The starting design is an 82-residue helical minibinder set against a DUF551 domain-containing protein from Bacteroidales.

Target sequence: MKKNIREAIKEHLYANAFATDPNNPGFVDRFFEHTKAAEWGADWRINSVWHDVKELPENNTWFLAQIGNDCFDTFTMRVESDRWKQWCKGMNIIRWSYIKDLLPNMED

Starting binder sequence: SVFAELRAVLREIKILAQYIESDKLFSQITNVLVKINKLIDKFNKADYKSDKDREKALKKLEKKLKKKIKELKKLIKKVKAQ

This is the structural model for those sequences.
């Protein structure tokens, strides 16, 4: 990632709205609240694509699985409740995400 | 090494996952995987007094893992024969 998210948010706020009136009495508070809202939105977008192992992936879709803390692998398989539980225990999967949800949005 | 052989067998199982049609074979394979995880976890959680004691325990783990790898290879052959 070329910039950290905090820096990107600050640049956006300064470029579009908040830098045009730094003498506004509420400038610091509004800037801080907008920064907090933007950080929340970014965190939500990153975290919302991950699914708990209790949730079953759709059959024959590609998903990325987190195996323990530092290992990742991709799978596609036929998934029924008993099979999914067995696979997660056997492969030590702690959470997963559909590959399609991890791809950049080109037109959004 | 035993761990290199285990990694190779696990990679093959990951590739075959979609093609395991038999629920019995699927359960047999995942049950062996769970047993492997328990063996490794027990080794990692143990408190060893010396490096020499840990090395002895590692050799015992490797013997147990060799048995599990043989079990997995037999199950993989059954998956390929489906």

All structures and effects on binding described here come from a model's prediction and assessment of the interface, not from measurement.

In binder helix 1, I13 and A17 rest against target W87, and Q18 touches target T76. Binder K14 forms a salt bridge with target D73 and lies along F75 and M91. The following loop makes backbone hydrogen bonds to target R78 and R83, which also pair with binder D23. Helix 2 lays F26, S27, T30, L33, V34 and N37 along the target helix running from R83 to M91. Each variant is made from, and compared with, the best design so far, called the template.

## Variant 1: F26->Y

The substitution F26->Y in helix 2 has a positive predicted effect. Phenylalanine sits against target R83, Q86 and W87. Tyrosine gives up the W87 contact but adds a hydrogen bond to the R83 backbone, which may anchor the ring. Elsewhere, binder K14 gains a hydrogen bond to the target T74 backbone and leaves M91, while binder Q18 and D23 lose target T76 and R78, respectively. This variant becomes the template.

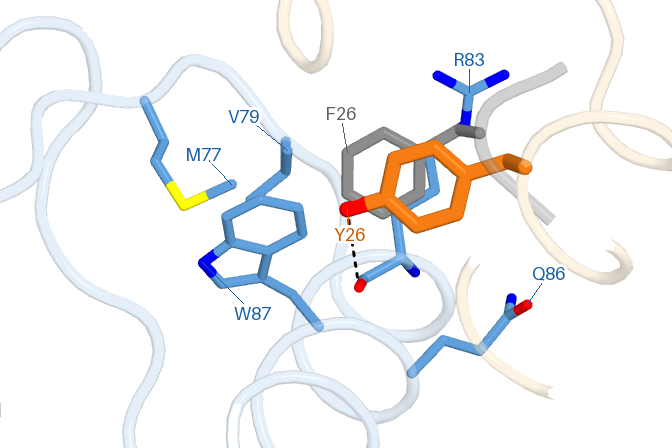
F26->Y near target R83, Q86 and W87, with the old side chain gray, the new one orange and target residues blue. Throughout, dashed lines are the polar contacts of just the one model drawn; some don't hold up in repeat predictions, and the text doesn't count them.

## Variant 2: K14->F, L33->Y, N37->Q, K68->D

With K14->F, L33->Y, N37->Q and K68->D together, predicted binding is much weaker. The binder cannot be placed reliably. Phenylalanine cannot reproduce K14's salt bridge to target D73, and larger residues at 33 and 37 may crowd the target helix near G90. Binder K68, in helix 3, has no stable target contact to lose. The individual effects cannot be separated.

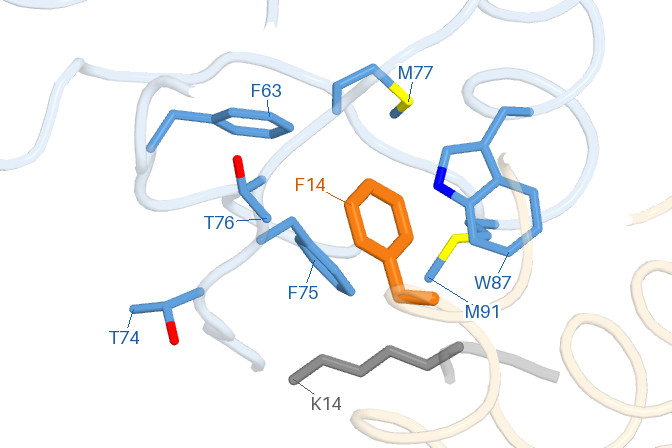
K14->F beside target T74, F75 and M91.

## Variant 3: T30->Q

T30->Q, in helix 2, is predicted to destabilize the complex greatly. Both side chains lie against target Q86 and W87, but only threonine hydrogen bonds to Q86. That bond need not be the cause, since the longer glutamine may simply fit poorly between the helices. The template keeps T30.

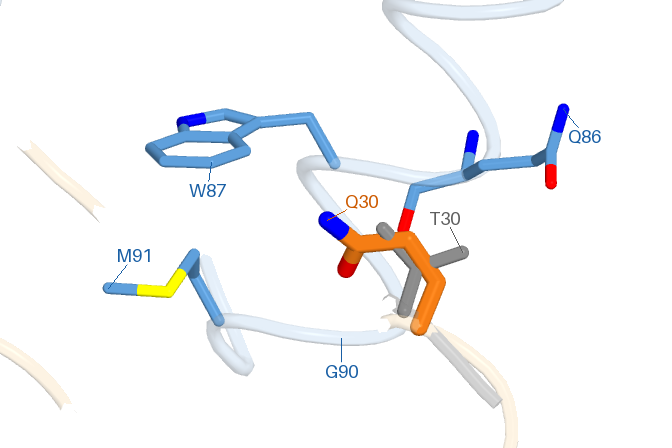
T30->Q next to target Q86 and W87.

## Variant 4: Y26->L

The predicted effect of Y26->L is strongly negative. No dependable binding mode emerges. Leucine has neither a ring nor a hydroxyl, and since phenylalanine also supports an interface, a broad aromatic face against target R83 and Q86 probably matters more than hydrophobicity alone.

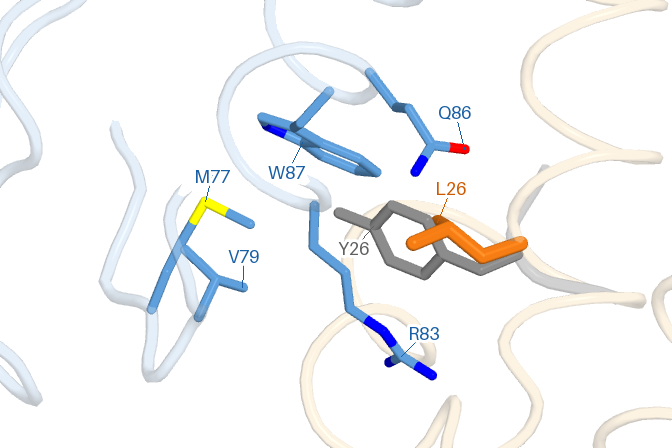
Y26->L laid onto the template's pose, near target R83, Q86 and W87.

## Variant 5: I13->Q

Predicted binding is far weaker after I13->Q in helix 1. Isoleucine supplies a nonpolar surface for target W87, whereas the variant's placement is uncertain. A polar amide is probably a poor partner for this part of the indole ring.

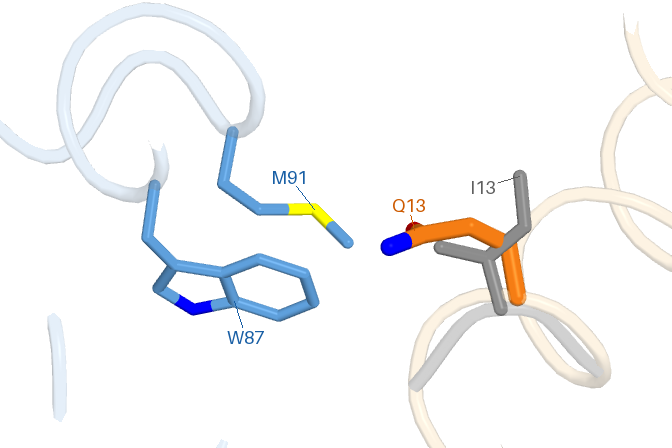
I13->Q superimposed on the template's pose, with target W87 and M91.

## Variant 6: L10->P, S27->D, L33->D, N37->F

Combining L10->P, S27->D, L33->D and N37->F has a large negative predicted effect and leaves the binding mode unresolved. In the template, binder S27 hydrogen bonds to target Q86, L33 covers target G90, and N37 bonds to the target backbone at K89 and G90. Aspartate at 33 could bury a charge, and phenylalanine cannot make the asparagine's bonds. Binder L10 has no lasting contact, but proline could distort helix 1. Any of these may contribute.

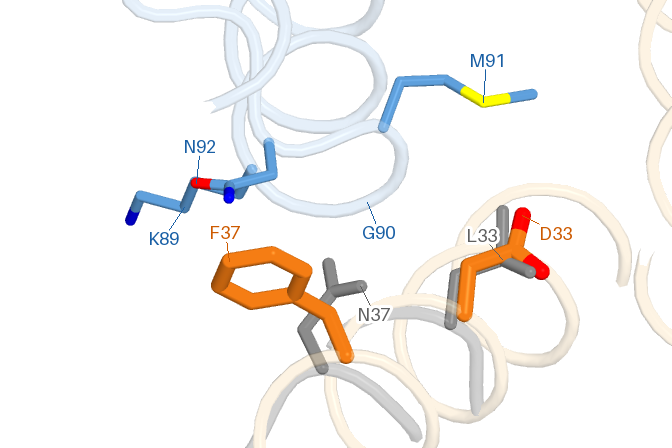
N37->F and L33->D laid onto the template's pose, beside target K89 to N92.

## Variant 7: S22->T, Y26->N, S27->M, N37->L

S22->T, Y26->N, S27->M and N37->L are jointly predicted to destabilize the complex severely. The model finds no trustworthy arrangement. Loop residue S22 only grazes target R83, but the other substitutions remove the ring at 26 and the hydrogen-bonding groups at 27 and 37. These helix 2 losses are plausible causes, although none is isolated here.

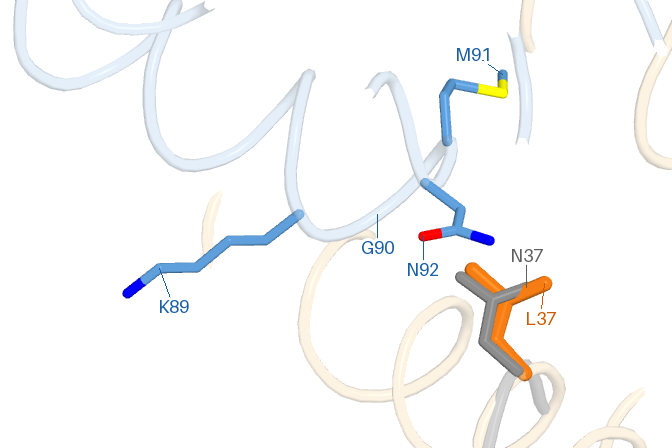
N37->L overlaid on the template's pose, near target K89, G90 and N92.

## Variant 8: L33->H

L33->H alone makes predicted binding much weaker. Leucine lies over target G90, where the lack of a side chain exposes the helix backbone. The more polar, rigid histidine probably suits this shallow patch poorly, though its own contacts cannot be assigned with confidence.

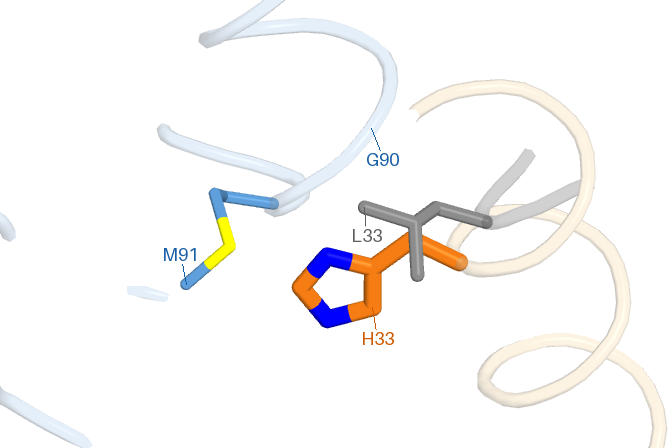
L33->H beside target G90 and M91.

## Variant 9: Q18->D

Q18->D, late in helix 1, is predicted to stabilize the complex. In the template, glutamine touches target M77 and hydrogen bonds to the R78 backbone. Aspartate keeps both interactions and also rests against R78. Its shorter reach and negative charge may suit the neighbourhood of this arginine, although no salt bridge appears. D18 joins Y26 in the template.

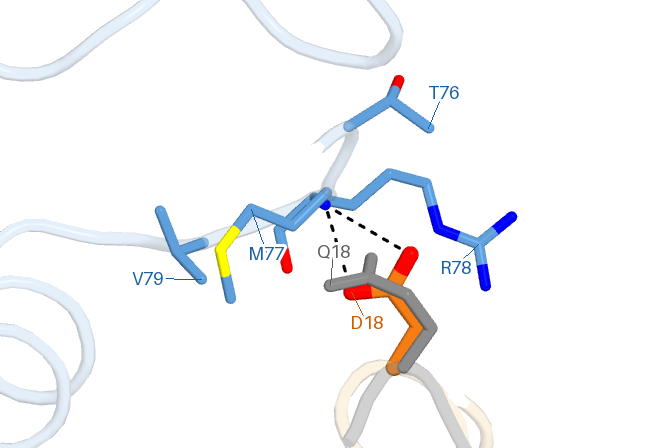
Q18->D alongside target M77 and R78.

## Variant 10: K14->F, D18->P, E21->D, S27->K

For K14->F, D18->P, E21->D and S27->K, the predicted effect is sharply negative. The binder has no well-defined position. The template's K14 engages target D73, T74 and F75, and its D18, E21 and S27 hydrogen bond to target R78, R83 and Q86, respectively. Losing the lysine's charge and placing proline in helix 1 are likely liabilities, but their shares are unknown.

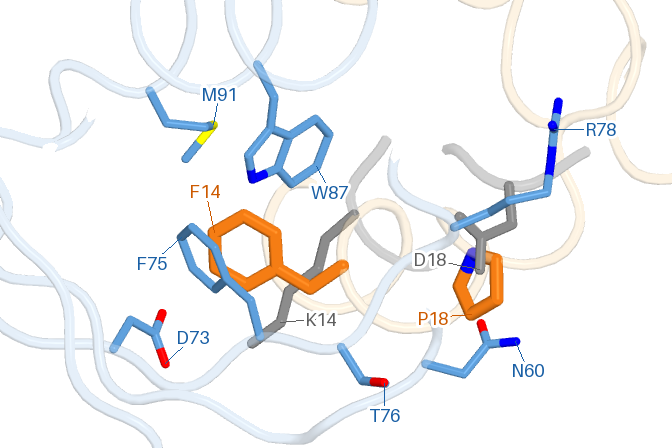
K14->F and D18->P with target D73, F75, T76 and R78.

## Variant 11: V34->A

V34->A in helix 2 leaves predicted binding essentially unchanged. Alanine touches target K89 as valine does. Binder T30 gains contact with target W87, while hydrogen bonds are lost from binder S27 and T30 to target Q86 and from binder N37 to the target K89 backbone. Those bonds therefore seem dispensable, which points to size as the problem with T30->Q. The template retains V34.

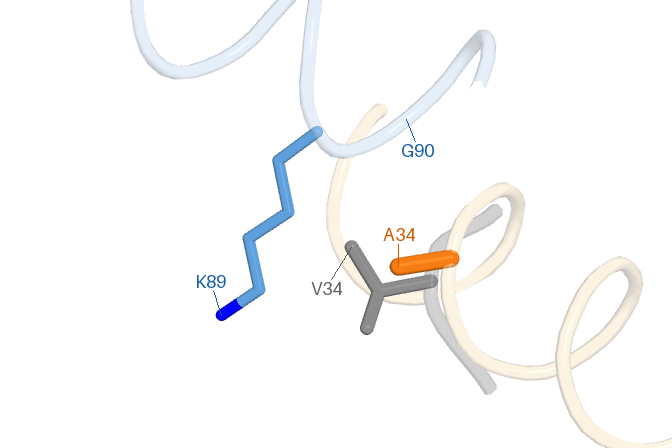
V34->A next to target K89 and G90.

## Variant 12: D18->L

Predicted binding is weaker with D18->L. Leucine still touches target M77 but loses both the contact with R78 and the hydrogen bond to its backbone. Glutamine and aspartate each make that bond, suggesting that the site prefers a polar side chain. D18 stays.

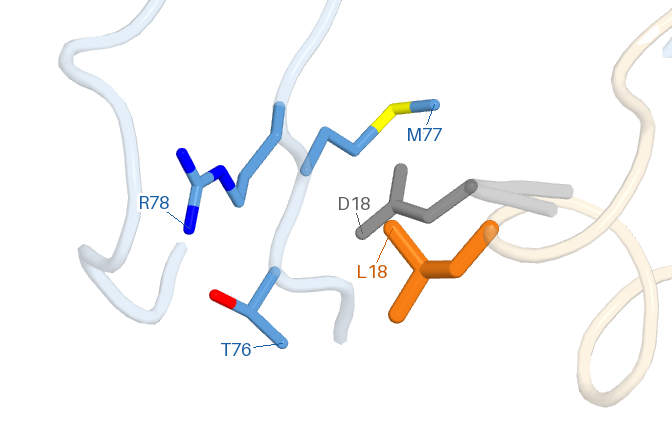
D18->L near target T76, M77 and R78.

## Variant 13: A17->W

A17->W, in helix 1, is predicted to destabilize the complex heavily. Alanine fits closely against target W87, while the tryptophan variant cannot be positioned with any certainty. There is probably no room for so large a ring.

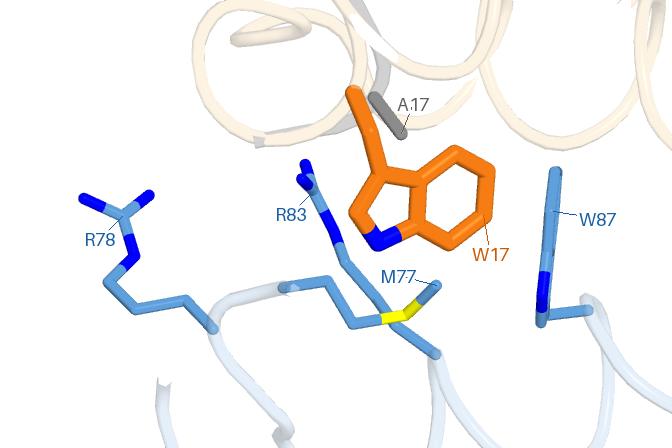
A17->W among target M77, R78, R83 and W87.

## Variant 14: N37->L

On its own, N37->L has a strongly negative predicted effect, and no reliable interface is modelled. Leucine is close to asparagine in size, but its side chain cannot hydrogen bond to the target backbone at K89 and G90. A polar link to the end of this target helix thus appears important.

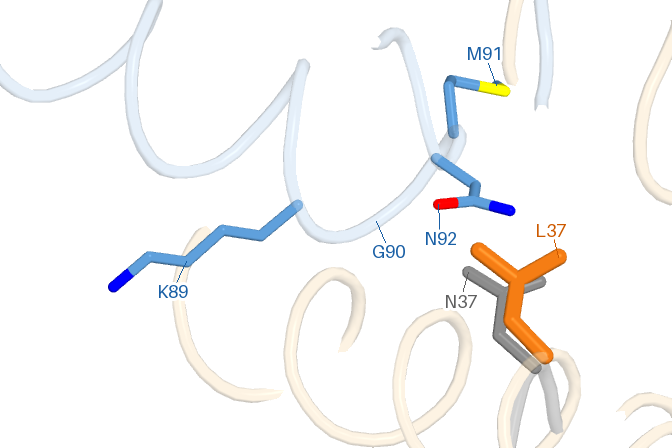
N37->L placed on the template's pose, with target K89 to N92.

## Variant 15: L10->I, R11->E, A17->V, V34->A

With L10->I, R11->E, A17->V and V34->A, predicted binding is stronger. V17 keeps alanine's contact with target W87 and may fill the space more fully. I10 brushes target M91, as leucine does, and also D73. E11 replaces an arginine with no stable contact and brings a like charge near target D73, yet binder R7 gains a salt bridge to that aspartate.

In helix 2, A34 exchanges contact with target K89 for a backbone-to-backbone hydrogen bond with G90. Binder T30 and L33 gain contacts with target W87 and M91, respectively, and the hydrogen bonds lost in variant 11 are lost again. V34->A is neutral alone, and no single substitution can be credited. All four enter the template.

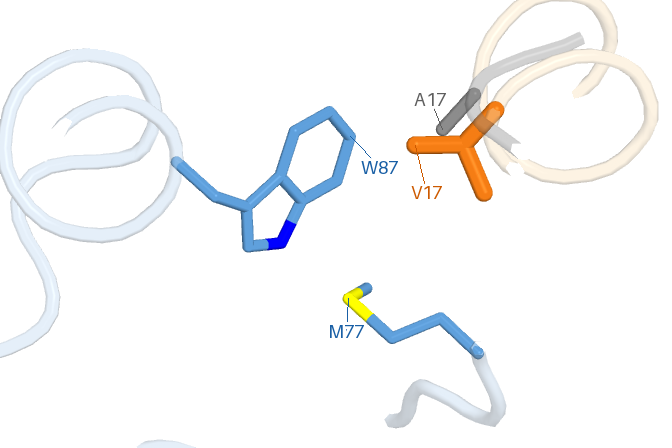
A17->V beside target M77 and W87.

## Variant 16: N37->Y

N37->Y is predicted to destabilize the complex. Asparagine bonds to the target G90 backbone and touches N92. Tyrosine instead reaches target I67, C71, D73 and M91, hydrogen bonding to D73. Binder K14, D23 and Y26 gain interactions with target T74, Q86 and W87, respectively. However, binder I13 leaves target W87, Y26 loses its bond to the target R83 backbone, and T30 leaves target Q86. The ring appears to shift the binder at the expense of more useful contacts, and N37 is retained.

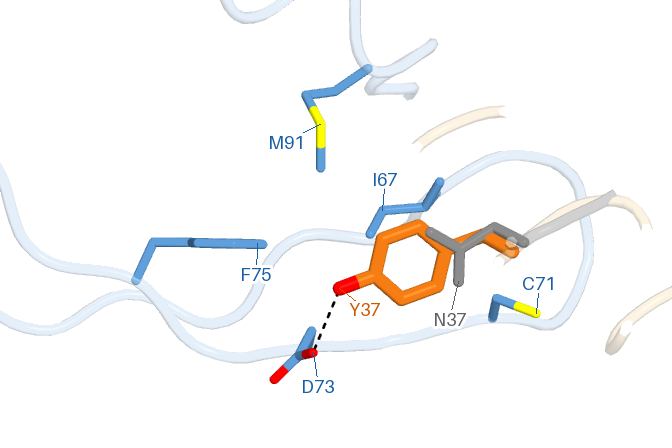
N37->Y with the template binder laid onto the new pose, near target I67, C71, D73 and M91.

## The resulting design

The best design overall is variant 15, carrying L10->I, R11->E, A17->V, Q18->D, F26->Y and V34->A. Its predicted binding is much stronger than that of the starting design, and its interface is modelled with confidence.

Final binder sequence: SVFAELRAVIEEIKILVDYIESDKLYSQITNVLAKINKLIDKFNKADYKSDKDREKALKKLEKKLKKKIKELKKLIKKVKAQ

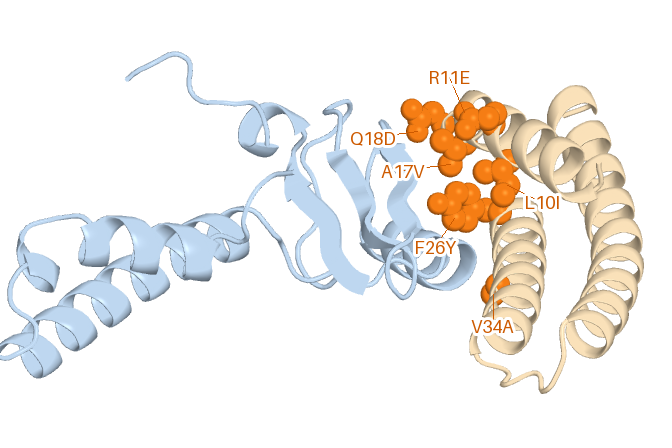
The whole final complex, with the target pale blue, the binder pale orange and side chains that differ from the start as orange spheres.

The predictions favor a binder that covers target W87 and G90 with modestly sized side chains and surrounds them with hydrogen bonds to the target backbone. On helix 1, this means nonpolar isoleucine at 13, a small residue such as valine or alanine at 17, and aspartate at 18 beside target R78. Lysine at 14 pairs with target D73, although its value is not tested alone. The loop backbone and binder D23 hold target R83.

On helix 2, the predictions favor an aromatic residue at 26, preferably tyrosine, compact threonine at 30, leucine at 33, and asparagine at 37 to bond with the target G90 backbone. Position 34 accepts valine or alanine. The changes to avoid are polar replacements at 13 or 33, a bulky ring at 17 or 37, a longer side chain at 30, loss of the ring at 26, and nonpolar replacements at 18 or 37.